The binder covers a largely helical surface of a Roadblock/LAMTOR2 domain-containing protein from Burkholderiaceae, where small and nonpolar side chains lie between charged ones, with a loop at one edge. It is a 65-residue minibinder that lays two helices against this surface. All structures and binding outcomes here are computed, and none has been measured.

Target sequence: MNAPASSPVPAELAHAASAVLARYAQTLPELSAATLATLDGFTIASALDPARYSPTRLSAMTSTVMSVVRALGREVRFNTCNRLVLETDGGTMVFQPVGRSAIVQLCMTTGHGALLGRALWETSRIAEELAALPALSLLDAPA

Starting binder sequence: SPEEVEVLTIRIEAFEIIKPALEKQLEEVKKSDSPGREEKIKLLKVAIDHIRKSIAALKRILKNQ

At the start, the binder's first helix runs from the target's loop residues Asp40, Gly41 and Phe42 past Thr56, Arg57 and Ala60 to Thr64. Its second helix covers the target's Ser67, Val68, Ala71, Leu72, Glu75 and Val76. Every mutation is in the binder, and each design is compared with the baseline, meaning the best design so far.

## Design 1: position 4

What is the expected binding outcome of E4Q? Probably unchanged binding. The binder's Glu4 rests against the target's Phe42, and Gln4 does the same while adding a hydrogen bond to the target's Ser6. Neither the lost charge nor the new bond seems to matter much, and the starting design remains the baseline.

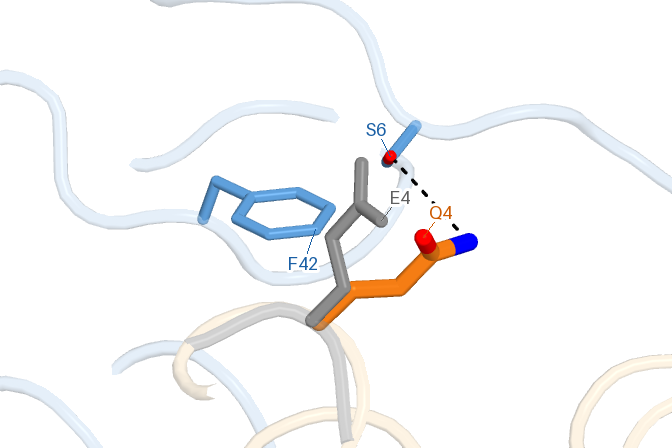
E4Q beside the target's Ser6 and Phe42, with the old side chain in gray, the new one in orange and target residues in blue. The close-ups each come from a single predicted structure, whose polar contacts are dashed; a bond that most other predictions lack is treated as absent in the text.

## Design 2: positions 3 and 13

Can E3D/E13L be regarded as beneficial for engaging the target? No, it is predicted to be detrimental. In the baseline, Glu3 leans on the target's Phe42 and Glu13 forms a salt bridge with the target's Arg57. The variant cannot be placed reliably, so its contacts are unknown. Leucine cannot pair with arginine's charge, a plausible cost, though the shorter Asp3 may also contribute. Both mutations are dropped.

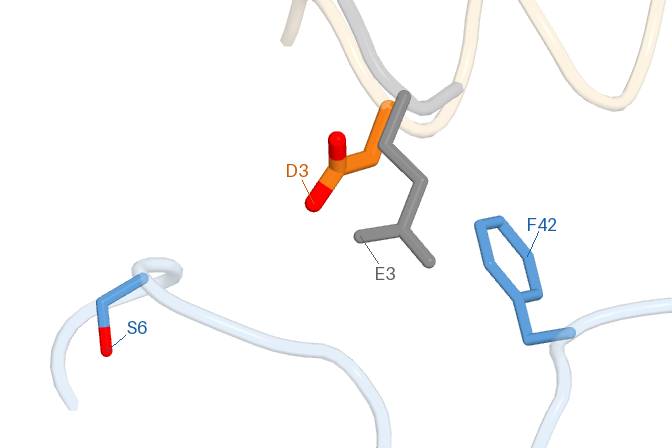
E3D near the target's Ser6 and Phe42.

## Design 3: positions 4, 14, 22 and 61

Hypothetically, would E4A/A14V/L22F/I61L make this binder worse or better at binding the target? Better, by prediction. Ala14 touches only the target's Thr64, whereas the larger Val14 also reaches Met61. Ala4 keeps the contact with the target's Phe42, Phe22 grazes the target's Val68 where Leu22 made no lasting contact, and position 61 stays off the interface. Fuller nonpolar packing at 14 is a likely explanation, but no mutation is tested alone. This design becomes the baseline.

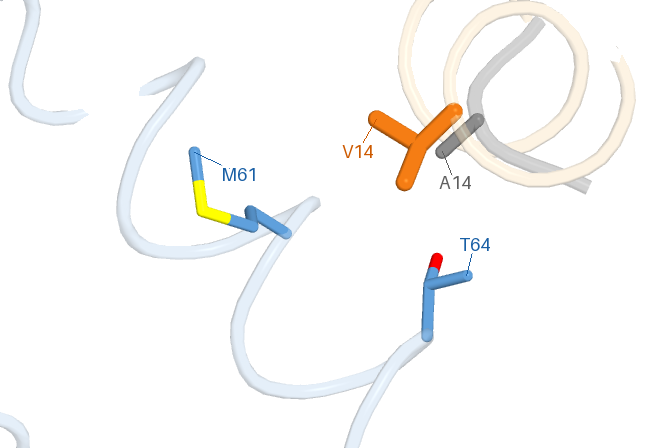
A14V with the target's Met61 and Thr64.

## Design 4: positions 10, 11, 14 and 15

Does the binder bind the target better with I10Q/R11N/V14T/F15Q? No, it is predicted to bind far worse, and no dependable bound structure emerges. In the baseline, Ile10, Val14 and Phe15 together cover the target's Thr56, Arg57, Ala60, Met61 and Thr64, while Arg11 hydrogen-bonds to the backbone of the target's Asp40. Making the three nonpolar residues polar and shortening the arginine probably strips away much of this helix's grip. The set is rejected.

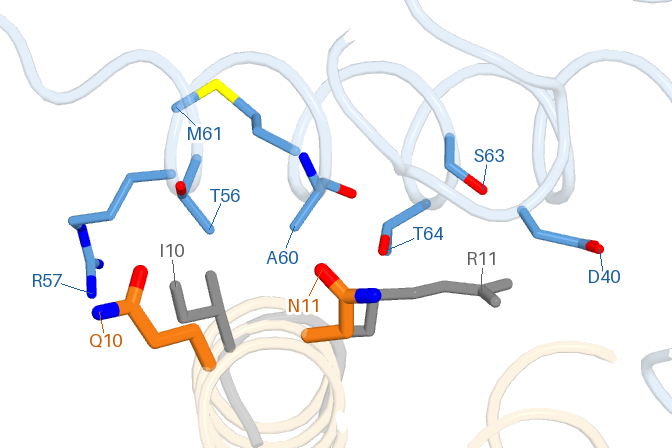
R11N and I10Q, laid onto the earlier design's pose, with the target's Asp40, Thr56, Arg57, Ala60, Met61, Ser63 and Thr64.

## Design 5: position 13

What is the net effect on binding when the baseline is altered by E13H? A predicted net loss. Histidine is shorter than glutamate and has no negative charge, so it cannot reproduce Glu13's salt bridge to the target's Arg57. The variant's placement is uncertain, but this lone mutation suggests that the charge pair matters. Glu13 stays.

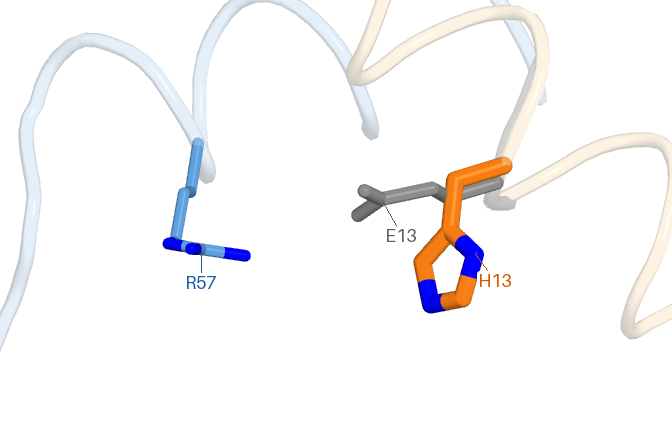
E13H next to the target's Arg57.

## Design 6: position 51

Would I51L disrupt binding to the target? Yes, binding is predicted to be severely disrupted. The binder's Ile51 sits against the target's Val68, and with leucine there is no trustworthy model of the complex. The two side chains are equal in size but branch at different carbons, so shape may matter here, although the contacts do not explain so large a loss. Ile51 is retained.

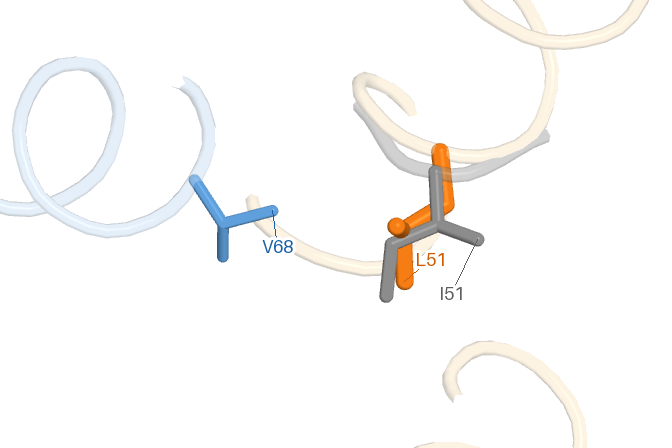
I51L beside the target's Val68.

## Design 7: positions 4 and 50

What is the expected binding outcome of A4Y/H50V? Probably greatly diminished binding, with no well-defined complex. The baseline's His50 hydrogen-bonds to both the side chain and backbone of the target's Ser67 and lies against Val68 and Ala71. A valine side chain cannot make those bonds. Tyr4 also puts a large ring where alanine meets the target's Phe42, so either mutation could be responsible. Neither is kept.

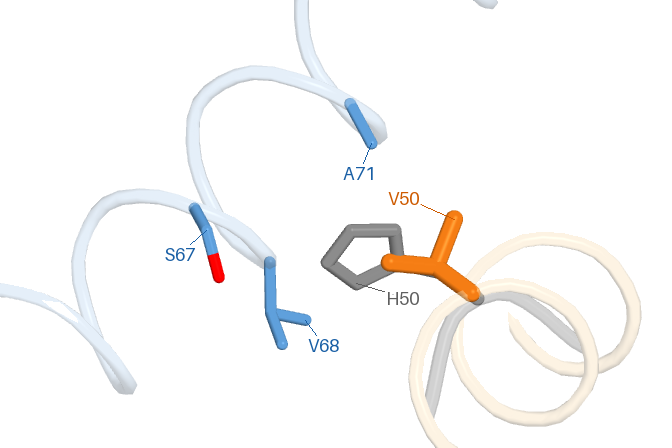
H50V with the target's Ser67, Val68 and Ala71.

## Design 8: position 46

Can V46R be regarded as beneficial for engaging the target? No, the prediction is that it is detrimental. Val46 rests on the target's Glu75, so arginine might seem a natural partner, yet the variant has no reliable bound position. The binder's Lys42 already pairs with that glutamate, and a second long, positive side chain may crowd the spot. The baseline keeps valine.

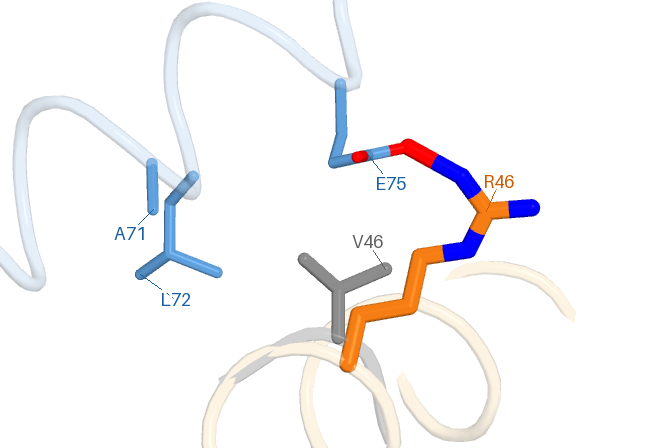
V46R near the target's Ala71, Leu72 and Glu75.

## Design 9: positions 3, 13, 14 and 15

Hypothetically, would E3Q/E13D/V14I/F15Y make this binder worse or better? Worse, according to the prediction. Ile14 extends its packing to the target's Ala60, Tyr15 adds a hydrogen bond to the target's Ser67, and the binder's Arg11 gains one to the target's Ser63. However, Gln3 only brushes the target's Phe42 and Ser6, and Asp13 loses the salt bridge to the target's Arg57. Aspartate has the charge but apparently lacks the reach, which may outweigh the gains. The baseline is unchanged.

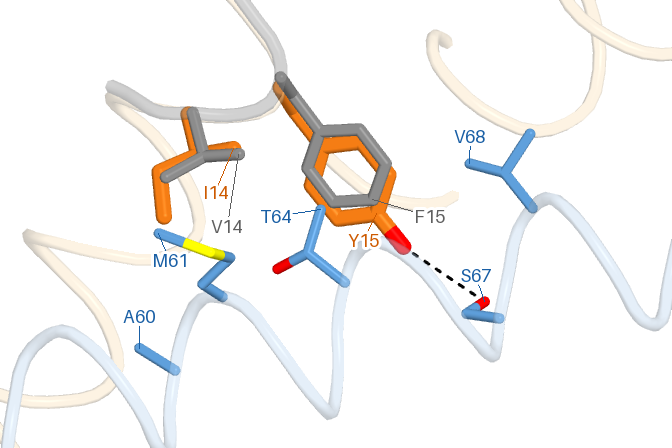
V14I and F15Y with the target's Ala60, Met61, Thr64, Ser67 and Val68.

## Design 10: positions 23 and 42

Does the binder bind the target better with E23Q/K42R? Yes, it is expected to bind better. Arg42 preserves Lys42's salt bridge to the target's Glu75 and also packs against that residue, as suits its broad, flat charged group. Position 23 has no lasting target contact before or after. That makes K42R the likelier cause, although removing a negative charge at 23 could help too. Both mutations enter the baseline.

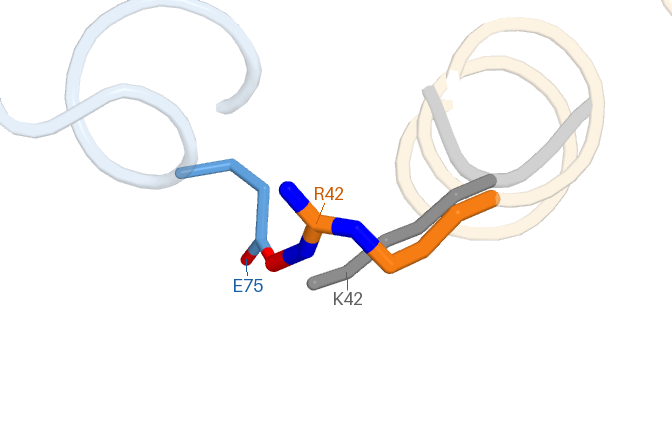
K42R beside the target's Glu75.

## Design 11: position 8

What is the net effect on binding of adding L8Y to the baseline? A large predicted gain. Leu8 has no lasting contact with the target, and Tyr8 only skims the target's Ser6 and Phe42. More happens elsewhere: the binder's Arg11 stops packing against the target's Asp40 and gains hydrogen bonds to Ser63 and Thr64, while the binder's Ile51 settles against the target's Val68. The ring may therefore help indirectly, by altering how the binder is seated. This design is the new baseline.

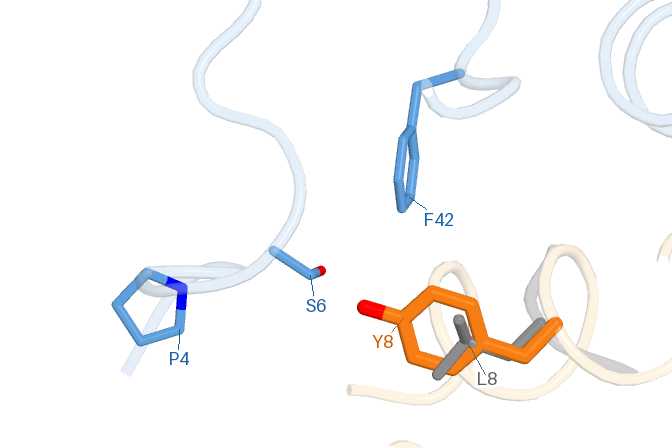
L8Y near the target's Pro4, Ser6 and Phe42.

## Design 12: positions 8, 33, 40 and 42

Would Y8L/D33G/K40R/R42Q disrupt binding to the target? Yes, severe disruption is predicted, and the variant cannot be placed with confidence. Y8L undoes the preceding gain, and neutral Gln42 cannot form a salt bridge with the target's Glu75. The binder's Asp33 and Lys40 have no lasting target contacts to lose. Positions 8 and 42 are thus the main suspects, and the set is discarded.

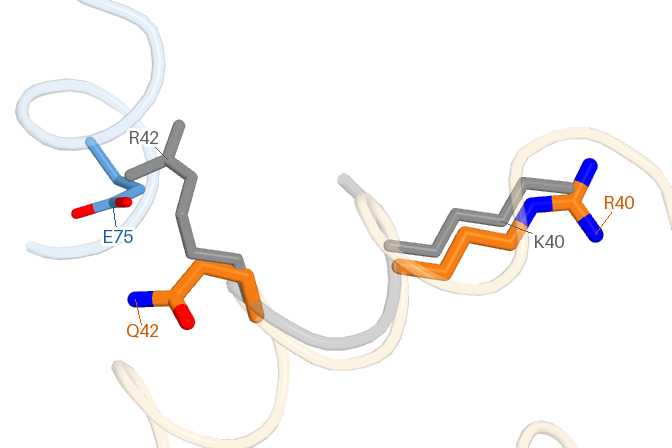
R42Q and K40R with the target's Glu75.

## Design 13: positions 38 and 46

What is the expected binding outcome of E38D/V46A? Probably unchanged binding. Ala46 still touches the target's Glu75, as valine does, and the binder's Arg42 gains a hydrogen bond to that glutamate's backbone. Position 38 remains clear of the target. Position 46 seems to accept a smaller side chain more readily than a long one, but with no clear gain the baseline stands.

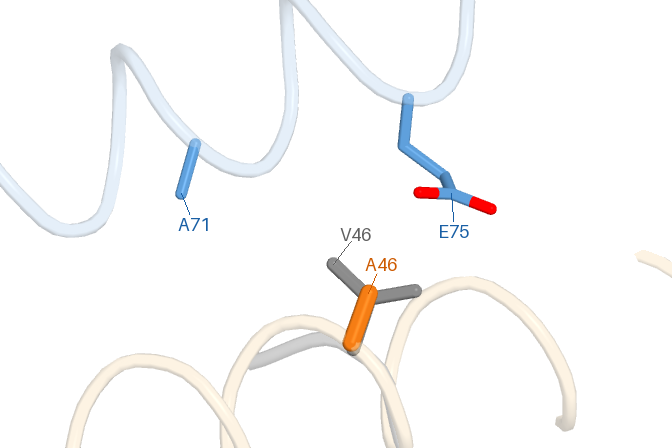
V46A with the target's Ala71 and Glu75.

## Design 14: positions 6, 7, 15 and 43

Can E6V/V7T/F15Y/L43Y be regarded as beneficial for engaging the target? No, it is predicted to be strongly detrimental. Tyr43 keeps the target's Glu75 and Val76 but loses Leu43's contact with Leu72, and Val6 has only a slight hold on the target's Thr56, where Glu6 packs. Thr7 retains the target's Gly41 and Phe42 but brings a hydroxyl to a nonpolar contact. Poorer packing plausibly outweighs Tyr15's added hydrogen bond to the target's Ser67. All four are dropped.

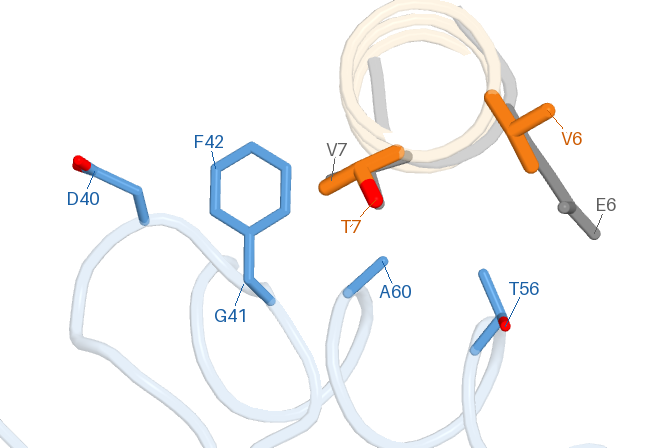
V7T and E6V with the target's Asp40, Gly41, Phe42, Thr56 and Ala60.

## Design 15: positions 46 and 63

Hypothetically, would V46A/K63A make this binder worse or better? Neither, as modelled. Ala46 again keeps the contact with the target's Glu75, and the binder's Arg42 again bonds to that residue's backbone. The binder's position 63 is away from the interface in both forms. The repeat supports the view that valine's extra bulk is dispensable, and the baseline stays as it is.

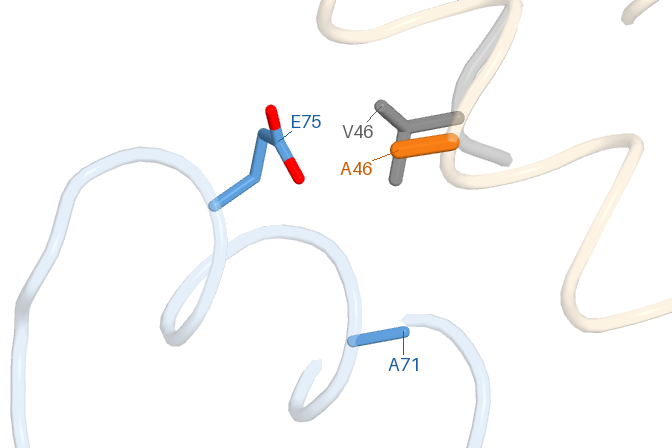
V46A beside the target's Ala71 and Glu75.

## Design 16: positions 19 and 42

Does the binder bind the target better with K19L/R42Q? No, predicted binding is far worse. Gln42 offers the target's Glu75 a hydrogen bond in place of arginine's salt bridge and packing, and a new contact between the binder's Val46 and the target's Ala71 does not compensate. Position 19 has no lasting target contact either way, so the lost charge pair is the likelier cause, though it is not isolated. Neither mutation is adopted.

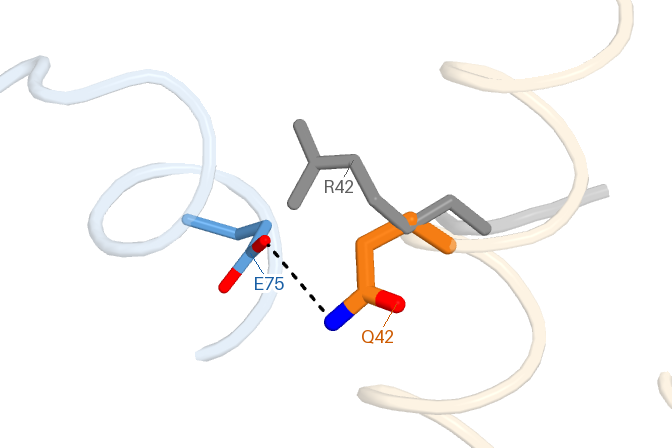
R42Q next to the target's Glu75.

## Design 17: positions 7 and 10

What is the net effect on binding when the baseline takes V7T/I10F? A large predicted loss. Thr7 keeps the target's Gly41 but loses Phe42, and Phe10 keeps the target's Thr56 and Arg57 but loses Ala60. The binder's Arg11 now packs against the target's Ser63, while its Ile51 parts from the target's Val68. A more polar residue at 7 and a bulky ring at 10 may together unseat the binder. Val7 and Ile10 remain.

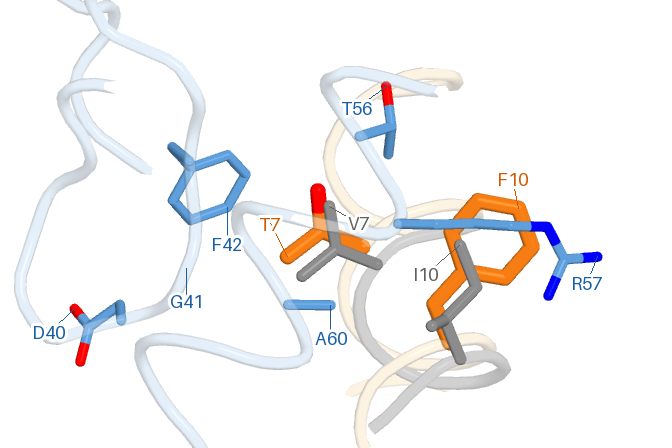
V7T and I10F with the target's Asp40, Gly41, Phe42, Thr56, Arg57 and Ala60.

## Design 18: positions 4, 43, 46 and 50

Would A4Q/L43M/V46K/H50F disrupt binding to the target? Yes, heavily, by prediction. Phe50 covers the same target residues as histidine but cannot hydrogen-bond to Ser67, and Met43 keeps the target's Val76 while losing Leu72 and Glu75. Lys46 touches the target's Glu75 without forming a salt bridge, and Gln4 still meets the target's Phe42. The binder's Arg42 and Ile51 also lose packing, so the damage appears spread along the second helix. The baseline holds.

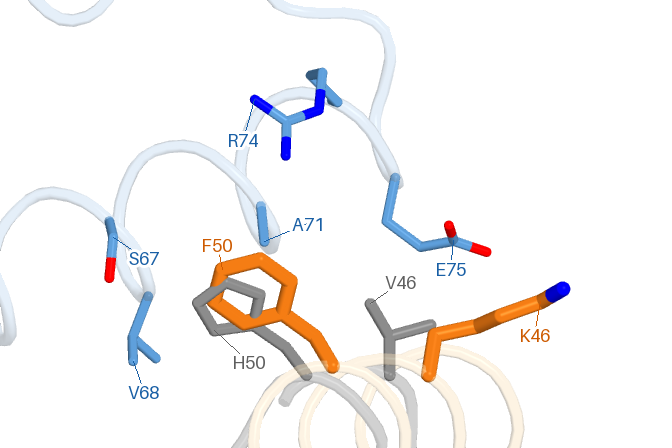
H50F and V46K with the target's Ser67, Val68, Ala71, Arg74 and Glu75.

## Design 19: positions 3 and 4

What is the expected binding outcome of E3A/A4I? Probably greatly diminished binding. Ala3 makes only glancing contact with the target's Phe42, where Glu3 packs, while Ile4 maintains alanine's contact with that ring. The binder's Arg11 also loses its hydrogen bond to the target's Thr64. The first helix may have shifted, but these modest changes do not fully explain the size of the loss. Both mutations are rejected.

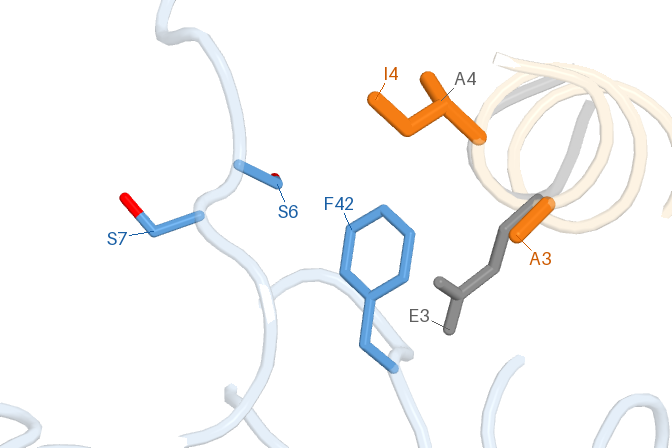
A4I and E3A near the target's Ser6, Ser7 and Phe42.

## What this target wants from a binder

The best overall is design 11, which carries E4A/L8Y/A14V/L22F/E23Q/K42R/I61L. It has a confidently modelled interface and is predicted to bind far better than the starting design.

Final binder sequence: SPEAVEVYTIRIEVFEIIKPAFQKQLEEVKKSDSPGREEKIRLLKVAIDHIRKSIAALKRLLKNQ

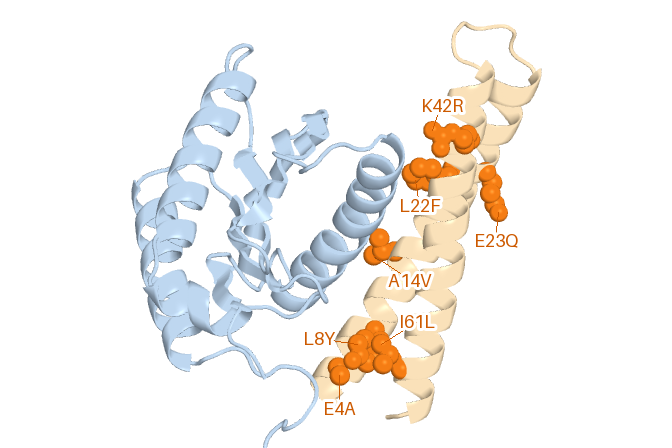
The whole final complex, with the target in pale blue, the binder in pale orange and side chains that differ from the start as orange spheres.

On the binder's first helix, the predictions favor nonpolar packing by Val7 on the target's Gly41 and Phe42, Ile10 on Ala60, and Val14 and Phe15 around Thr64. They also favor Tyr8 at the edge, with Arg11 bonding to the target's Ser63 and Thr64. On the second helix, they favor Leu43 against the target's Leu72 and Val76, Ile51 against Val68, a small residue at 46, and His50 for hydrogen bonding to the target's Ser67. Opposite charges flank the site, with the binder's Glu13 meeting the target's Arg57 and its Arg42 meeting the target's Glu75.

The predictions argue against breaking either salt bridge, making the nonpolar positions polar, placing a long positive side chain at 46, or swapping Ile51 for leucine. Glu3, beside the target's Phe42, also looks best left alone. Single mutations support the preferences at 8, 13, 46 and 51, while the rest are inferred from combined changes and are less certain.